# Interface mutations in an antibody Fv designed against a DUF2185 protein

The starting design is an antibody Fv modelled against a DUF2185 domain-containing protein from Bacteroidota, where it covers a patch of strands, a short helix and the adjoining loops.

Target sequence: MTNRRNLKKLIFLILSIFGVFNSCQKTITKKFKESEKTVVFTTKFVVLENKEITSVYHYKEDNCWQFYSNDKFENYTEVAMLVGLGQIIKRDKTILEIADLPEGYFAFRKSKGEKWTIEKITD

Starting design: VH: QVQLVQSGAEVKKPGASVKVSCKAFGYTFTSNAIHWVRQAPGQGLEWVGWIGPSSGKTNYAQKFQGRVTMTRDTSISTAYMELSRLRSDDTAVYYCARLAKIRNARFIWGQGTMVTVSS VL: DIQMTQSPSSVSASVGDRVTIACRASESIILLLNWYQQRPGKAPQLLIYAAFILSSGVPSRFSGSGSGTDFTLTINSLQPEDFATYYCQQMLRGRLTFGGGTKLEIK

Folding the sequences together gives this model.
């Protein structure tokens, strides 16, 4: 008798905590407006060499997304890769942190897991 | 504004060499590759190669390998293309073009340099 | 290097017509295909990149399609300013090649 009453109180307490926990988790994940099949621009360093993504561009002119590592290049045609947006997200889910980046802005960070800095594209 | 200004027209004899210059204005010269493209009269576009202005790295189309040399002088923001052992079928307008570092394949083109090879 | 074959080499059409231009690569270039328009005496202008994305300011009557080796440029409802030469261009691995061009002439 007493054991069953205490179990019901424990179950109720666990369900109450679980409800609050679920509500908090819903507020931390952003999503892109674009589908996961949307073609985006990146480099062979990101795709083939698995280099971390440190800058992201969202262009106003064509609404394109571009994803870069810290690797240097003088000619984009030498390193160009086109992939689906879903492939970028699967490779690095921290990209979702800037899924709401406005057109005409770029985001950059020192390394994966660090804070993004957002600035207007002036190029 | 970004601009590429090329050297003037050239008339050469077969077997000679020609060196075309391309001076950059309105941007950091070392930030973008300079491509060279030619177009013979009444014919299509033909890629010659590119030079990385910072490193001096070059990449040439197979057709021109061994006859073309691309160089640059960063102190005057100028790229050069030299074509040796000229033939009459090298008669063309030679363009330099800049590819934006982080943009889609949009070229900003020089005005072109007519090179005429005649005996 | 990768060969780009355009067809037809020329086409005659009237204002308002629909025109298609084909481009074939000798090996897969994925989506790394651009289309250019060149008017007489002018440098080429980018119309389409990544096979299907319109460059800024290009009218919606232009469209691109295809992937791999076979690509198409389509012009719906041809306008007087569209009479020009069109080139495809691949940019796989930093080595560029152009198609032979398609001259679009007024009928």
């Amino acid at each position: 008798m007493t054991n069953r009453r205490n179990l019901k109180k424990l179950i109720f307490l666990i369900l109450s905590i679980f409800g609050v926990f679920n509500s908090c988790q819903k507020t931390i994940t952003k999503k892109f407006k674009e589908s996961e099949k949307t073609v985006v621009f990146t480099t062979k360093f990101v795709v083939l060499e698995n280099k971390e993504i440190t800058s992201v561009y969202h262009y106003k002119e064509d609404n394109c997304w571009q994803f870069y590592s810290n690797d240097k290049f003088e000619n984009y045609t030498e390193v160009a890769m086109l992939v689906g947006l879903g492939q970028i997200i699967k490779r690095d889910k921290t990209i979702l942190e800037i899924a709401d980046l406005p057109e005409g802005y770029f985001a950059f960070r020192k390394s994966k897991g660090e804070k993004w800095t957002i600035e207007k594209i002036t190029d | 504004q970004v601009q590429l200004v090329q050297s003037g027209a050239e008339v050469k004899k077969p077997g000679a060499s020609v060196k075309v210059s391309c001076k950059a204005f309105g941007y950091t010269f070392t930030s973008n590759a300079i491509h060279w493209v030619r177009q013979a009269p009444g014919q299509g576009l033909e890629w010659v190669g590119w030079i990385g202005p910072s490193s001096g790295k070059t990449n040439y189309a197979q057709k021109f390998q061994g006859r073309v040399t691309m160089t640059r002088d960063t102190s005057i923001s100028t790229a050069y293309m030299e074509l040796s052992r000229l033939r009459s079928d090298d008669t063309a307008v030679y363009y330099c073009a800049r590819l934006a570092k982080i943009r889609n394949a949009r070229f900003i083109w020089g005005q072109g340099t007519m090179v005429t090879v005649s005996s | 290097d990768i060969q780009m074959t355009q067809s037809p080499s020329s086409v005659s059409a009237s204002v308002g017509d629909r025109v298609t231009i084909a481009c074939r690569a000798s090996e897969s270039i994925i989506l790394l295909l651009n289309w250019y328009q060149q008017r007489p005496g002018k440098a080429p202008q980018l119309l389409i990149y990544a096979a299907f994305i319109l460059s800024s300011g290009v009218p919606s009557r232009f469209s691109g399609s295809g992937s791999g080796t076979d690509f198409t440029l389509t012009i719906n409802s041809l306008q007087p300013e569209d009479f020009a030469t069109y080139y495809c261009q691949q940019m796989l691995r930093g080595r560029l090649t152009f198609g032979g061009g398609t001259k679009l002439e007024i009928k």

Binder residues are marked HC (heavy chain) or LC (light chain) and numbered sequentially along each chain; unmarked residues belong to the target. CDR-H1 and CDR-H2 meet Glu74, Asn75 and Glu78, while CDR-L3 holds Thr77. CDR-H3 reaches Tyr59, Gln66, Tyr68 and the acidic Glu61 and Asp123. Nonpolar LC side chains cover Val39, Phe41 and Leu82. All structures and effects on binding are computed, and none has been tested by experiment.

## CDR-H3 and the Glu74–Glu78 segment

Step 1 is HC Ile102→Leu. The isoleucine rests against Tyr59 and Tyr68 and makes a backbone hydrogen bond with Gln66. The mutation is predicted to be neutral and is not kept. Leucine only grazes Gln66 and Tyr68, while LC Leu31 gains contact with Leu82, which may offset the loss.

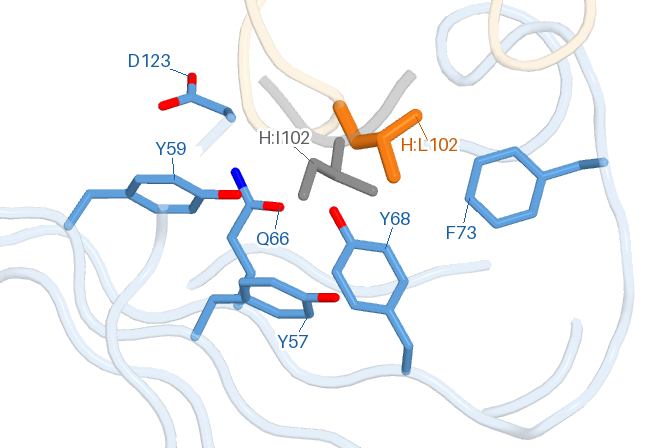
HC Ile102→Leu, with the old side chain in gray, the new one in orange, and target residues including Tyr59, Gln66 and Tyr68 in blue. In every panel, a dashed line is a polar contact in that particular model; the discussion ignores those that don't recur across predictions.

Step 2 combines HC Ala33→Lys and HC His35→Gln. The alanine lies against Asn75 and shares a main-chain hydrogen bond with Glu74; the histidine hydrogen-bonds to Asn75. The pair is predicted to be strongly deleterious and is discarded. The Fv can no longer be placed reliably on the target. A long lysine may not fit where a methyl group sat, although losing the histidine could matter as much.

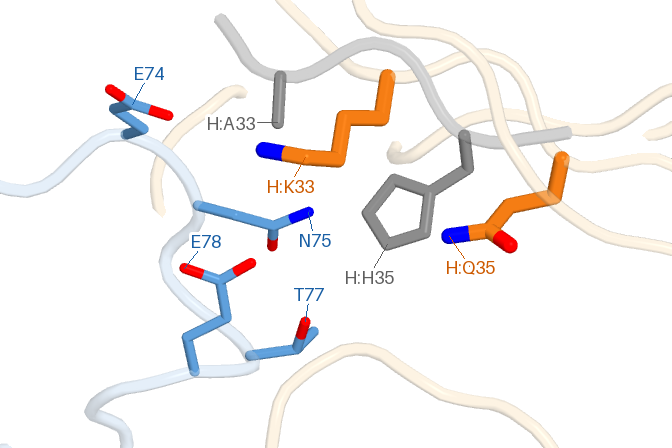
HC Ala33→Lys and HC His35→Gln with target Glu74, Asn75, Thr77 and Glu78.

Step 3, LC Arg93→Asn, replaces a residue in marginal contact with Thr77 and Glu78. Predicted binding is stronger, and this becomes the best design so far. The asparagine hydrogen-bonds to Lys44, and elsewhere HC Arg106 forms a salt bridge with Glu61. A neutral amide can accept a hydrogen bond from lysine, so it probably suits this spot better than another positive charge.

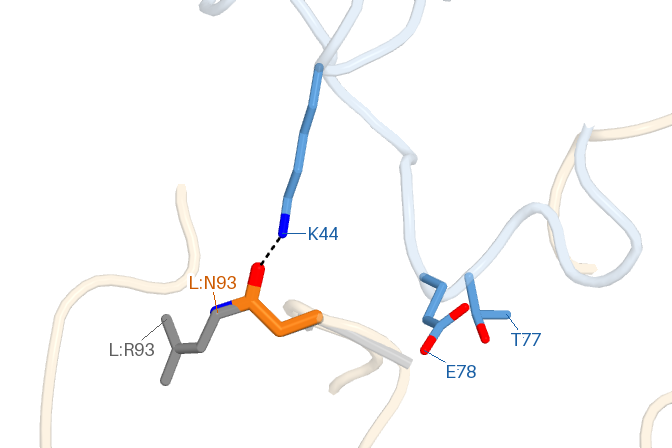
LC Arg93→Asn with target Lys44, Thr77 and Glu78.

Step 4 introduces HC Arg103→Leu and HC Asn104→Val. In the best design so far, the arginine leans on Tyr68 and the asparagine skims Phe41, Gln66 and Tyr76. The changes are predicted to be tolerated, without advantage, and are not retained. Leucine meets Tyr59, valine meets Phe41 and Tyr76, and further contacts form elsewhere, although LC Leu31 leaves Val39. The contacts do not explain why the added packing brings no gain.

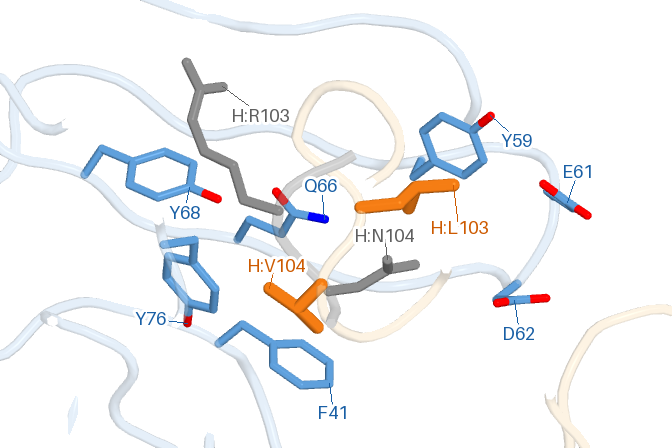
HC Arg103→Leu and HC Asn104→Val with target residues including Phe41, Tyr59, Tyr68 and Tyr76.

Step 5 pairs HC Gly52→Asn, at a residue that hardly reaches Glu74, with the reversion LC Asn93→Arg, at the partner of Lys44. This is predicted to weaken binding, and neither mutation is kept. The new asparagine hydrogen-bonds to the side chain and backbone of Glu74, but HC Ala33 and HC Ser54 lose their bonds to that residue. The arginine bonds to Thr77 through the main chain and leaves Lys44 unengaged. Undoing step 3 could alone account for the result.

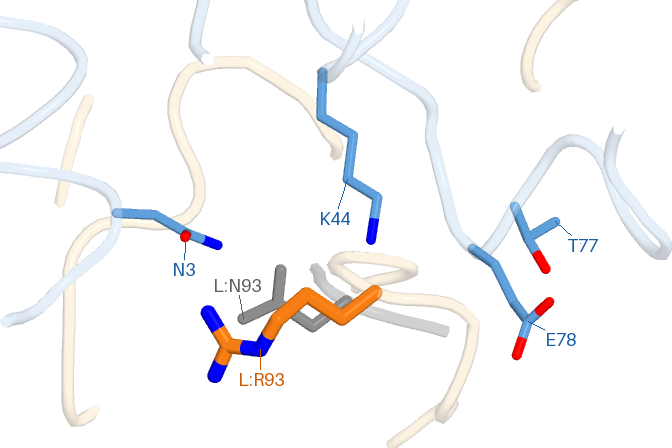
LC Asn93→Arg with target residues including Lys44, Thr77 and Glu78.

## CDR-L3 and the edges of the interface

Step 6 makes HC Pro53→Gly, LC Phe52→Thr, LC Asn93→Asp and LC Gly94→Ile. The proline brushes Glu74, the phenylalanine covers Val39, the asparagine bonds to Lys44, and the glycine pairs its backbone with that of Thr77. The set is predicted to be severely damaging and is dropped. No dependable binding arrangement emerges. A branched side chain at LC position 94 may obstruct the approach to Thr77, but any of the mutations could contribute.

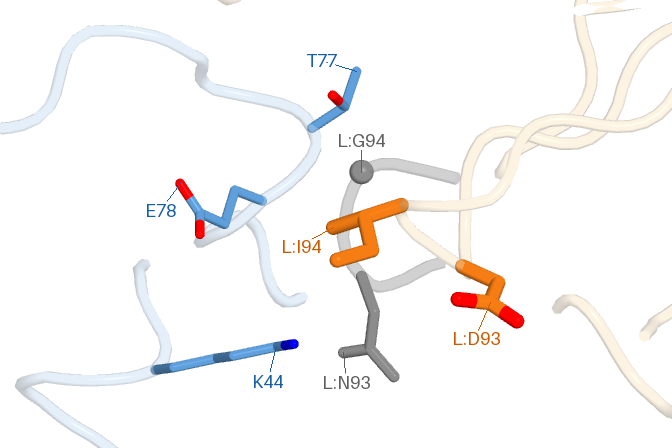
LC Gly94→Ile and LC Asn93→Asp with target Lys44, Thr77 and Glu78.

Step 7, LC Asn93→Glu with LC Gly94→Asn, again alters the hydrogen-bond partners of Lys44 and Thr77. Predicted binding is much weaker, so the best design so far stands. The main-chain bond with Thr77 moves to LC Glu93, and LC Asn94 lies against Glu78. This suggests that the loop shifts when the glycine acquires a side chain. Despite its complementary charge, the glutamate forms no salt bridge with Lys44.

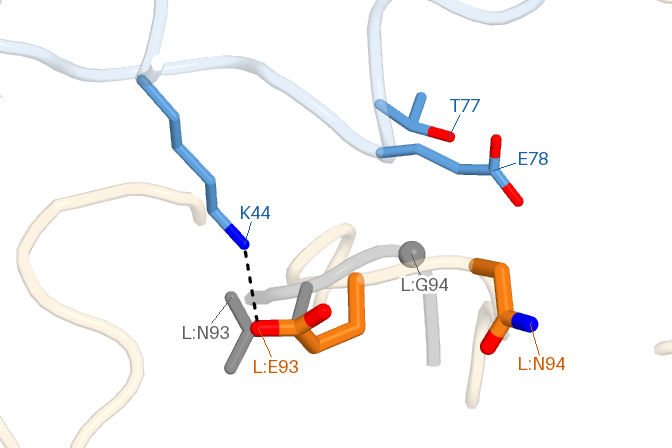
LC Gly94→Asn and LC Asn93→Glu with target Lys44, Thr77 and Glu78.

Step 8 comprises HC Lys57→Asn, HC Lys101→Arg, LC Leu31→Val and LC Ile53→Lys. The lysines form salt bridges with Glu78 and Asp123, respectively; the leucine touches Val39 and Leu82, and the isoleucine Phe41. The combination is predicted to be deleterious and is set aside. HC Arg101 lies on Tyr59 and pairs with Glu61 and Asp123, but HC Asn57 has no lasting contact, LC Val31 reaches only Leu82, and LC Lys53 scarcely meets Phe41. These losses probably outweigh anything the arginine adds.

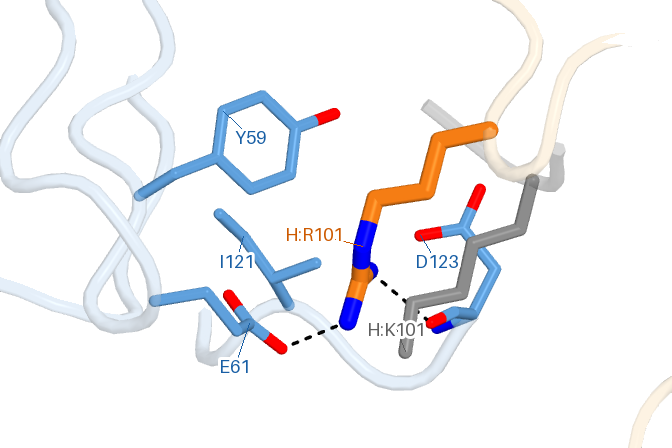
HC Lys101→Arg with target Tyr59, Glu61, Ile121 and Asp123.

## The loops around Tyr68, Glu74 and Tyr76

Step 9 brings together HC Ser31→Lys, HC Ser54→Lys, HC Arg103→Gly and HC Asn104→Gly. HC Ser31 grazes Glu74, whereas HC Ser54 rests on it and makes a backbone hydrogen bond. The arginine contacts Tyr68, and the asparagine sits loosely by Phe41, Gln66 and Tyr76. The set is predicted to be beneficial and is carried forward whole.

HC Gly103 now makes a backbone hydrogen bond with Tyr68. Nearby, HC Lys101, HC Ile102 and HC Ala105 settle onto Tyr59, Tyr68 and Phe41, respectively, while LC Ile53 leaves Phe41. The glycines may let CDR-H3 bend closer to the aromatic surface. The new lysines change few contacts, though their charge may suit this acidic region, and the contributions cannot be separated.

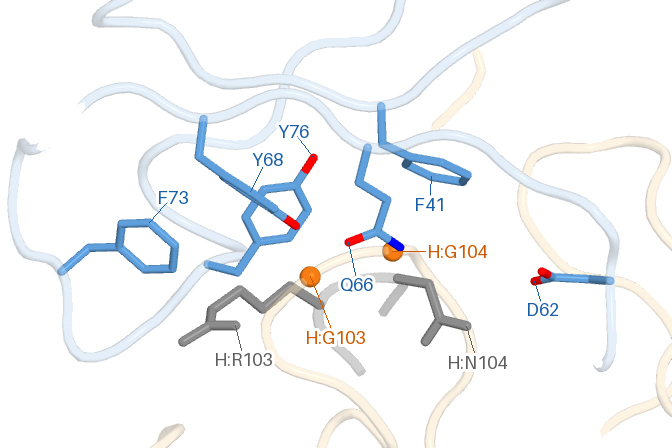
HC Arg103→Gly and HC Asn104→Gly with target residues including Phe41, Gln66, Tyr68 and Tyr76.

Step 10 applies HC Lys31→Tyr, HC Gly52→Arg, HC Pro53→Arg and LC Gly94→Asn. The HC residues all lightly touch Glu74, and the LC glycine bonds to the Thr77 backbone. These mutations are predicted to weaken binding greatly and are discarded. HC Tyr31 engages Phe73 and Asn75, HC Arg52 forms a salt bridge with Glu78, and HC Arg53 finds no steady partner. HC Trp50 loses Asn75, and LC Asn94 again trades the Thr77 bond for contact with Glu78. The new interactions seem a poor exchange for the original fit.

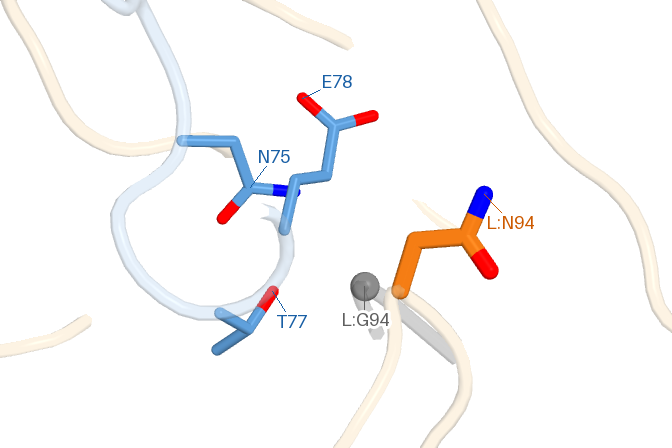
LC Gly94→Asn with target Asn75, Thr77 and Glu78.

Step 11 is HC Leu99→Arg, at a side chain that sits against Tyr76. Predicted binding is weaker, and the leucine stays. Arginine still touches Tyr76 and adds hydrogen bonds to Asn75 and Thr77, but packing is lost between HC Lys54 and Glu74, HC Ala105 and Phe41, and LC Met91 and Thr77. Accommodating a long, charged group here probably costs more than its hydrogen bonds return.

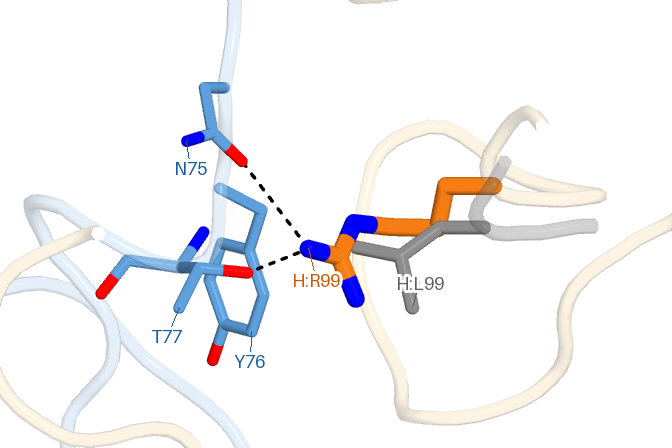
HC Leu99→Arg with target Asn75, Tyr76 and Thr77.

Step 12 couples HC Leu99→Val with LC Asn93→Pro. The leucine contacts Tyr76, and the asparagine at this stage bonds to Lys44 and the Thr77 backbone. The pair is predicted to be highly damaging and is not kept. Valine falls short of Tyr76, proline only brushes Thr77, and CDR-H3 loses contacts with Phe41, Tyr68 and Phe73. Valine's shorter reach and proline's lack of a polar side chain or backbone NH are both plausible causes.

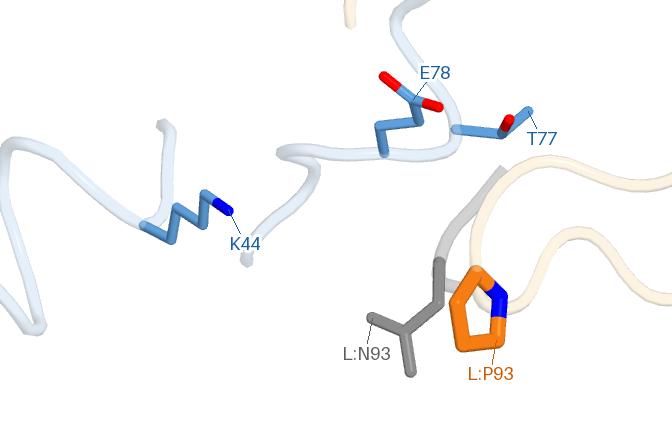
LC Asn93→Pro with target Lys44, Thr77 and Glu78.

## The acidic patch at Glu61, Asp62 and Asp123

Step 13 makes HC Lys101→Ile and LC Leu31→Met. The lysine now lies along Tyr59 and pairs with Glu61, while the leucine has only slight contact with Leu82. The result is predicted to be deleterious, and both mutations are dropped. Isoleucine keeps Tyr59 and gains a backbone hydrogen bond with Gln66, and methionine remains peripheral. Loss of the salt bridge is a likely cause, together with HC Ile102 slipping off Tyr68.

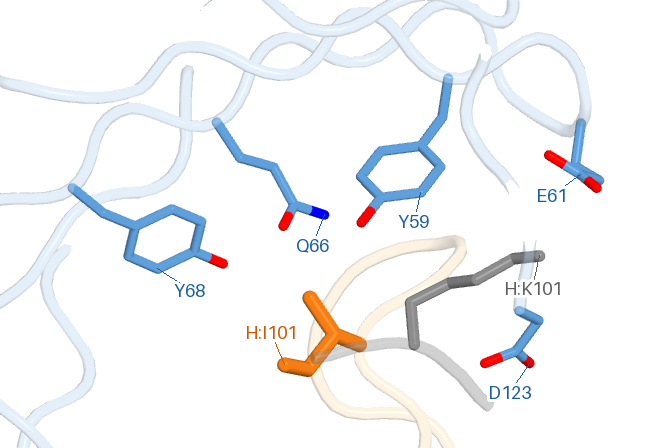
HC Lys101→Ile with target residues including Tyr59, Glu61, Gln66 and Tyr68.

Step 14 combines HC Lys101→Arg, at the same partner of Tyr59 and Glu61, with HC Ala105→Met, at a residue touching Phe41. The pair is predicted to be advantageous and joins the best design so far. Arginine keeps Tyr59 and forms salt bridges with Glu61 and Asp62, and methionine lies on Phe41. LC Met91 gains Tyr76, while LC Tyr49 loses its packing against Asp62. Broader charge pairing and a larger nonpolar side chain may both help. The same arginine appeared in step 8, where accompanying losses may have masked any benefit.

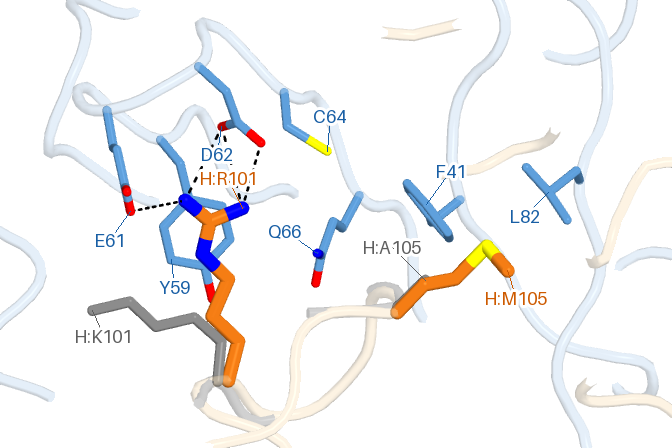
HC Lys101→Arg and HC Ala105→Met with target residues including Phe41, Tyr59, Glu61 and Asp62.

Step 15, HC Lys31→Arg, changes a residue at the fringe of Phe73 and Glu74. It is predicted to be neutral and is not adopted. Arginine pairs with Asp123, which also gains a hydrogen bond with HC Thr28, but the salt bridge from HC Arg106 to Glu61 disappears. Asp123 ends the target chain shown, and contacts with such a potentially mobile residue may be worth little.

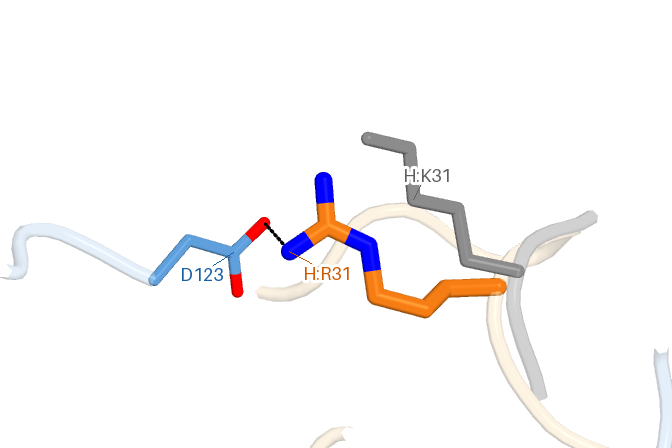
HC Lys31→Arg with target Asp123.

Step 16 is HC Arg106→Glu, which reverses the charge of a residue paired with Glu61. The mutation is predicted to be tolerated, with no gain, and the arginine stays. Glutamate makes no persistent target contact. The lost salt bridge therefore appears dispensable, perhaps because HC Arg101 already engages Glu61.

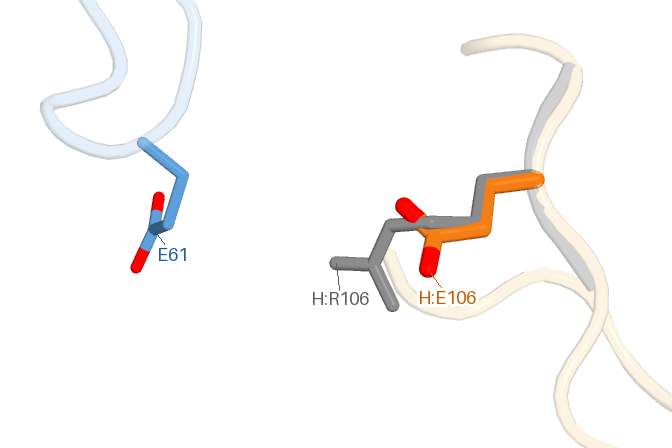
HC Arg106→Glu with target Glu61.

## The interface as a whole

The best design overall is that of step 14, with a confidently modelled interface and much stronger predicted binding than the start. It carries LC Arg93→Asn, HC Ser31→Lys, HC Ser54→Lys, HC Lys101→Arg, HC Arg103→Gly, HC Asn104→Gly and HC Ala105→Met.

Final design: VH: QVQLVQSGAEVKKPGASVKVSCKAFGYTFTKNAIHWVRQAPGQGLEWVGWIGPKSGKTNYAQKFQGRVTMTRDTSISTAYMELSRLRSDDTAVYYCARLARIGGMRFIWGQGTMVTVSS VL: DIQMTQSPSSVSASVGDRVTIACRASESIILLLNWYQQRPGKAPQLLIYAAFILSSGVPSRFSGSGSGTDFTLTINSLQPEDFATYYCQQMLNGRLTFGGGTKLEIK

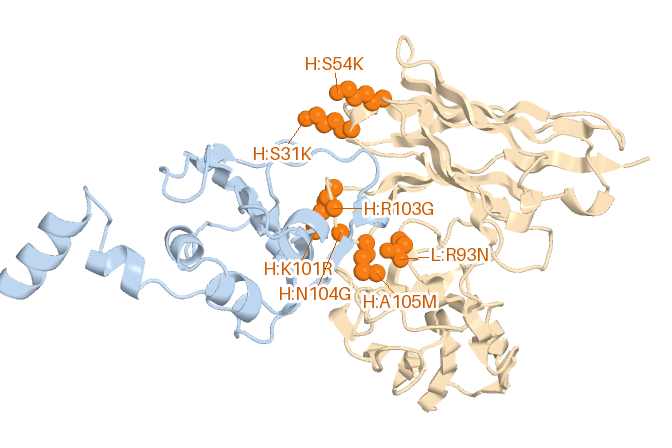
The final complex, with the target in pale blue, the binder in pale orange, and side chains that differ from the start as orange spheres.

Along Glu74–Glu78, the predictions favor a close, hydrogen-bonded fit: small residues at HC 33 and LC 94, HC His35 and HC Trp50 at Asn75, HC 54 and HC Ser55 at Glu74, and a positive HC 57 facing Glu78. They also favor a neutral amide at LC 93 for Lys44 and leucine at HC 99 for Tyr76. In CDR-H3, they favor a long cation at HC 101 for Glu61 and Asp62, with nonpolar residues at HC 102 and HC 105 on the aromatic surface and glycines between them. Many of these preferences rest on mutations made in groups.

The predictions argue against adding bulk at HC 33 or LC 94, charging or shortening HC 99, and stripping the nonpolar LC cover from Val39 and Phe41. They give little reward to peripheral salt bridges, or to new hydrogen bonds that displace existing packing and backbone pairing.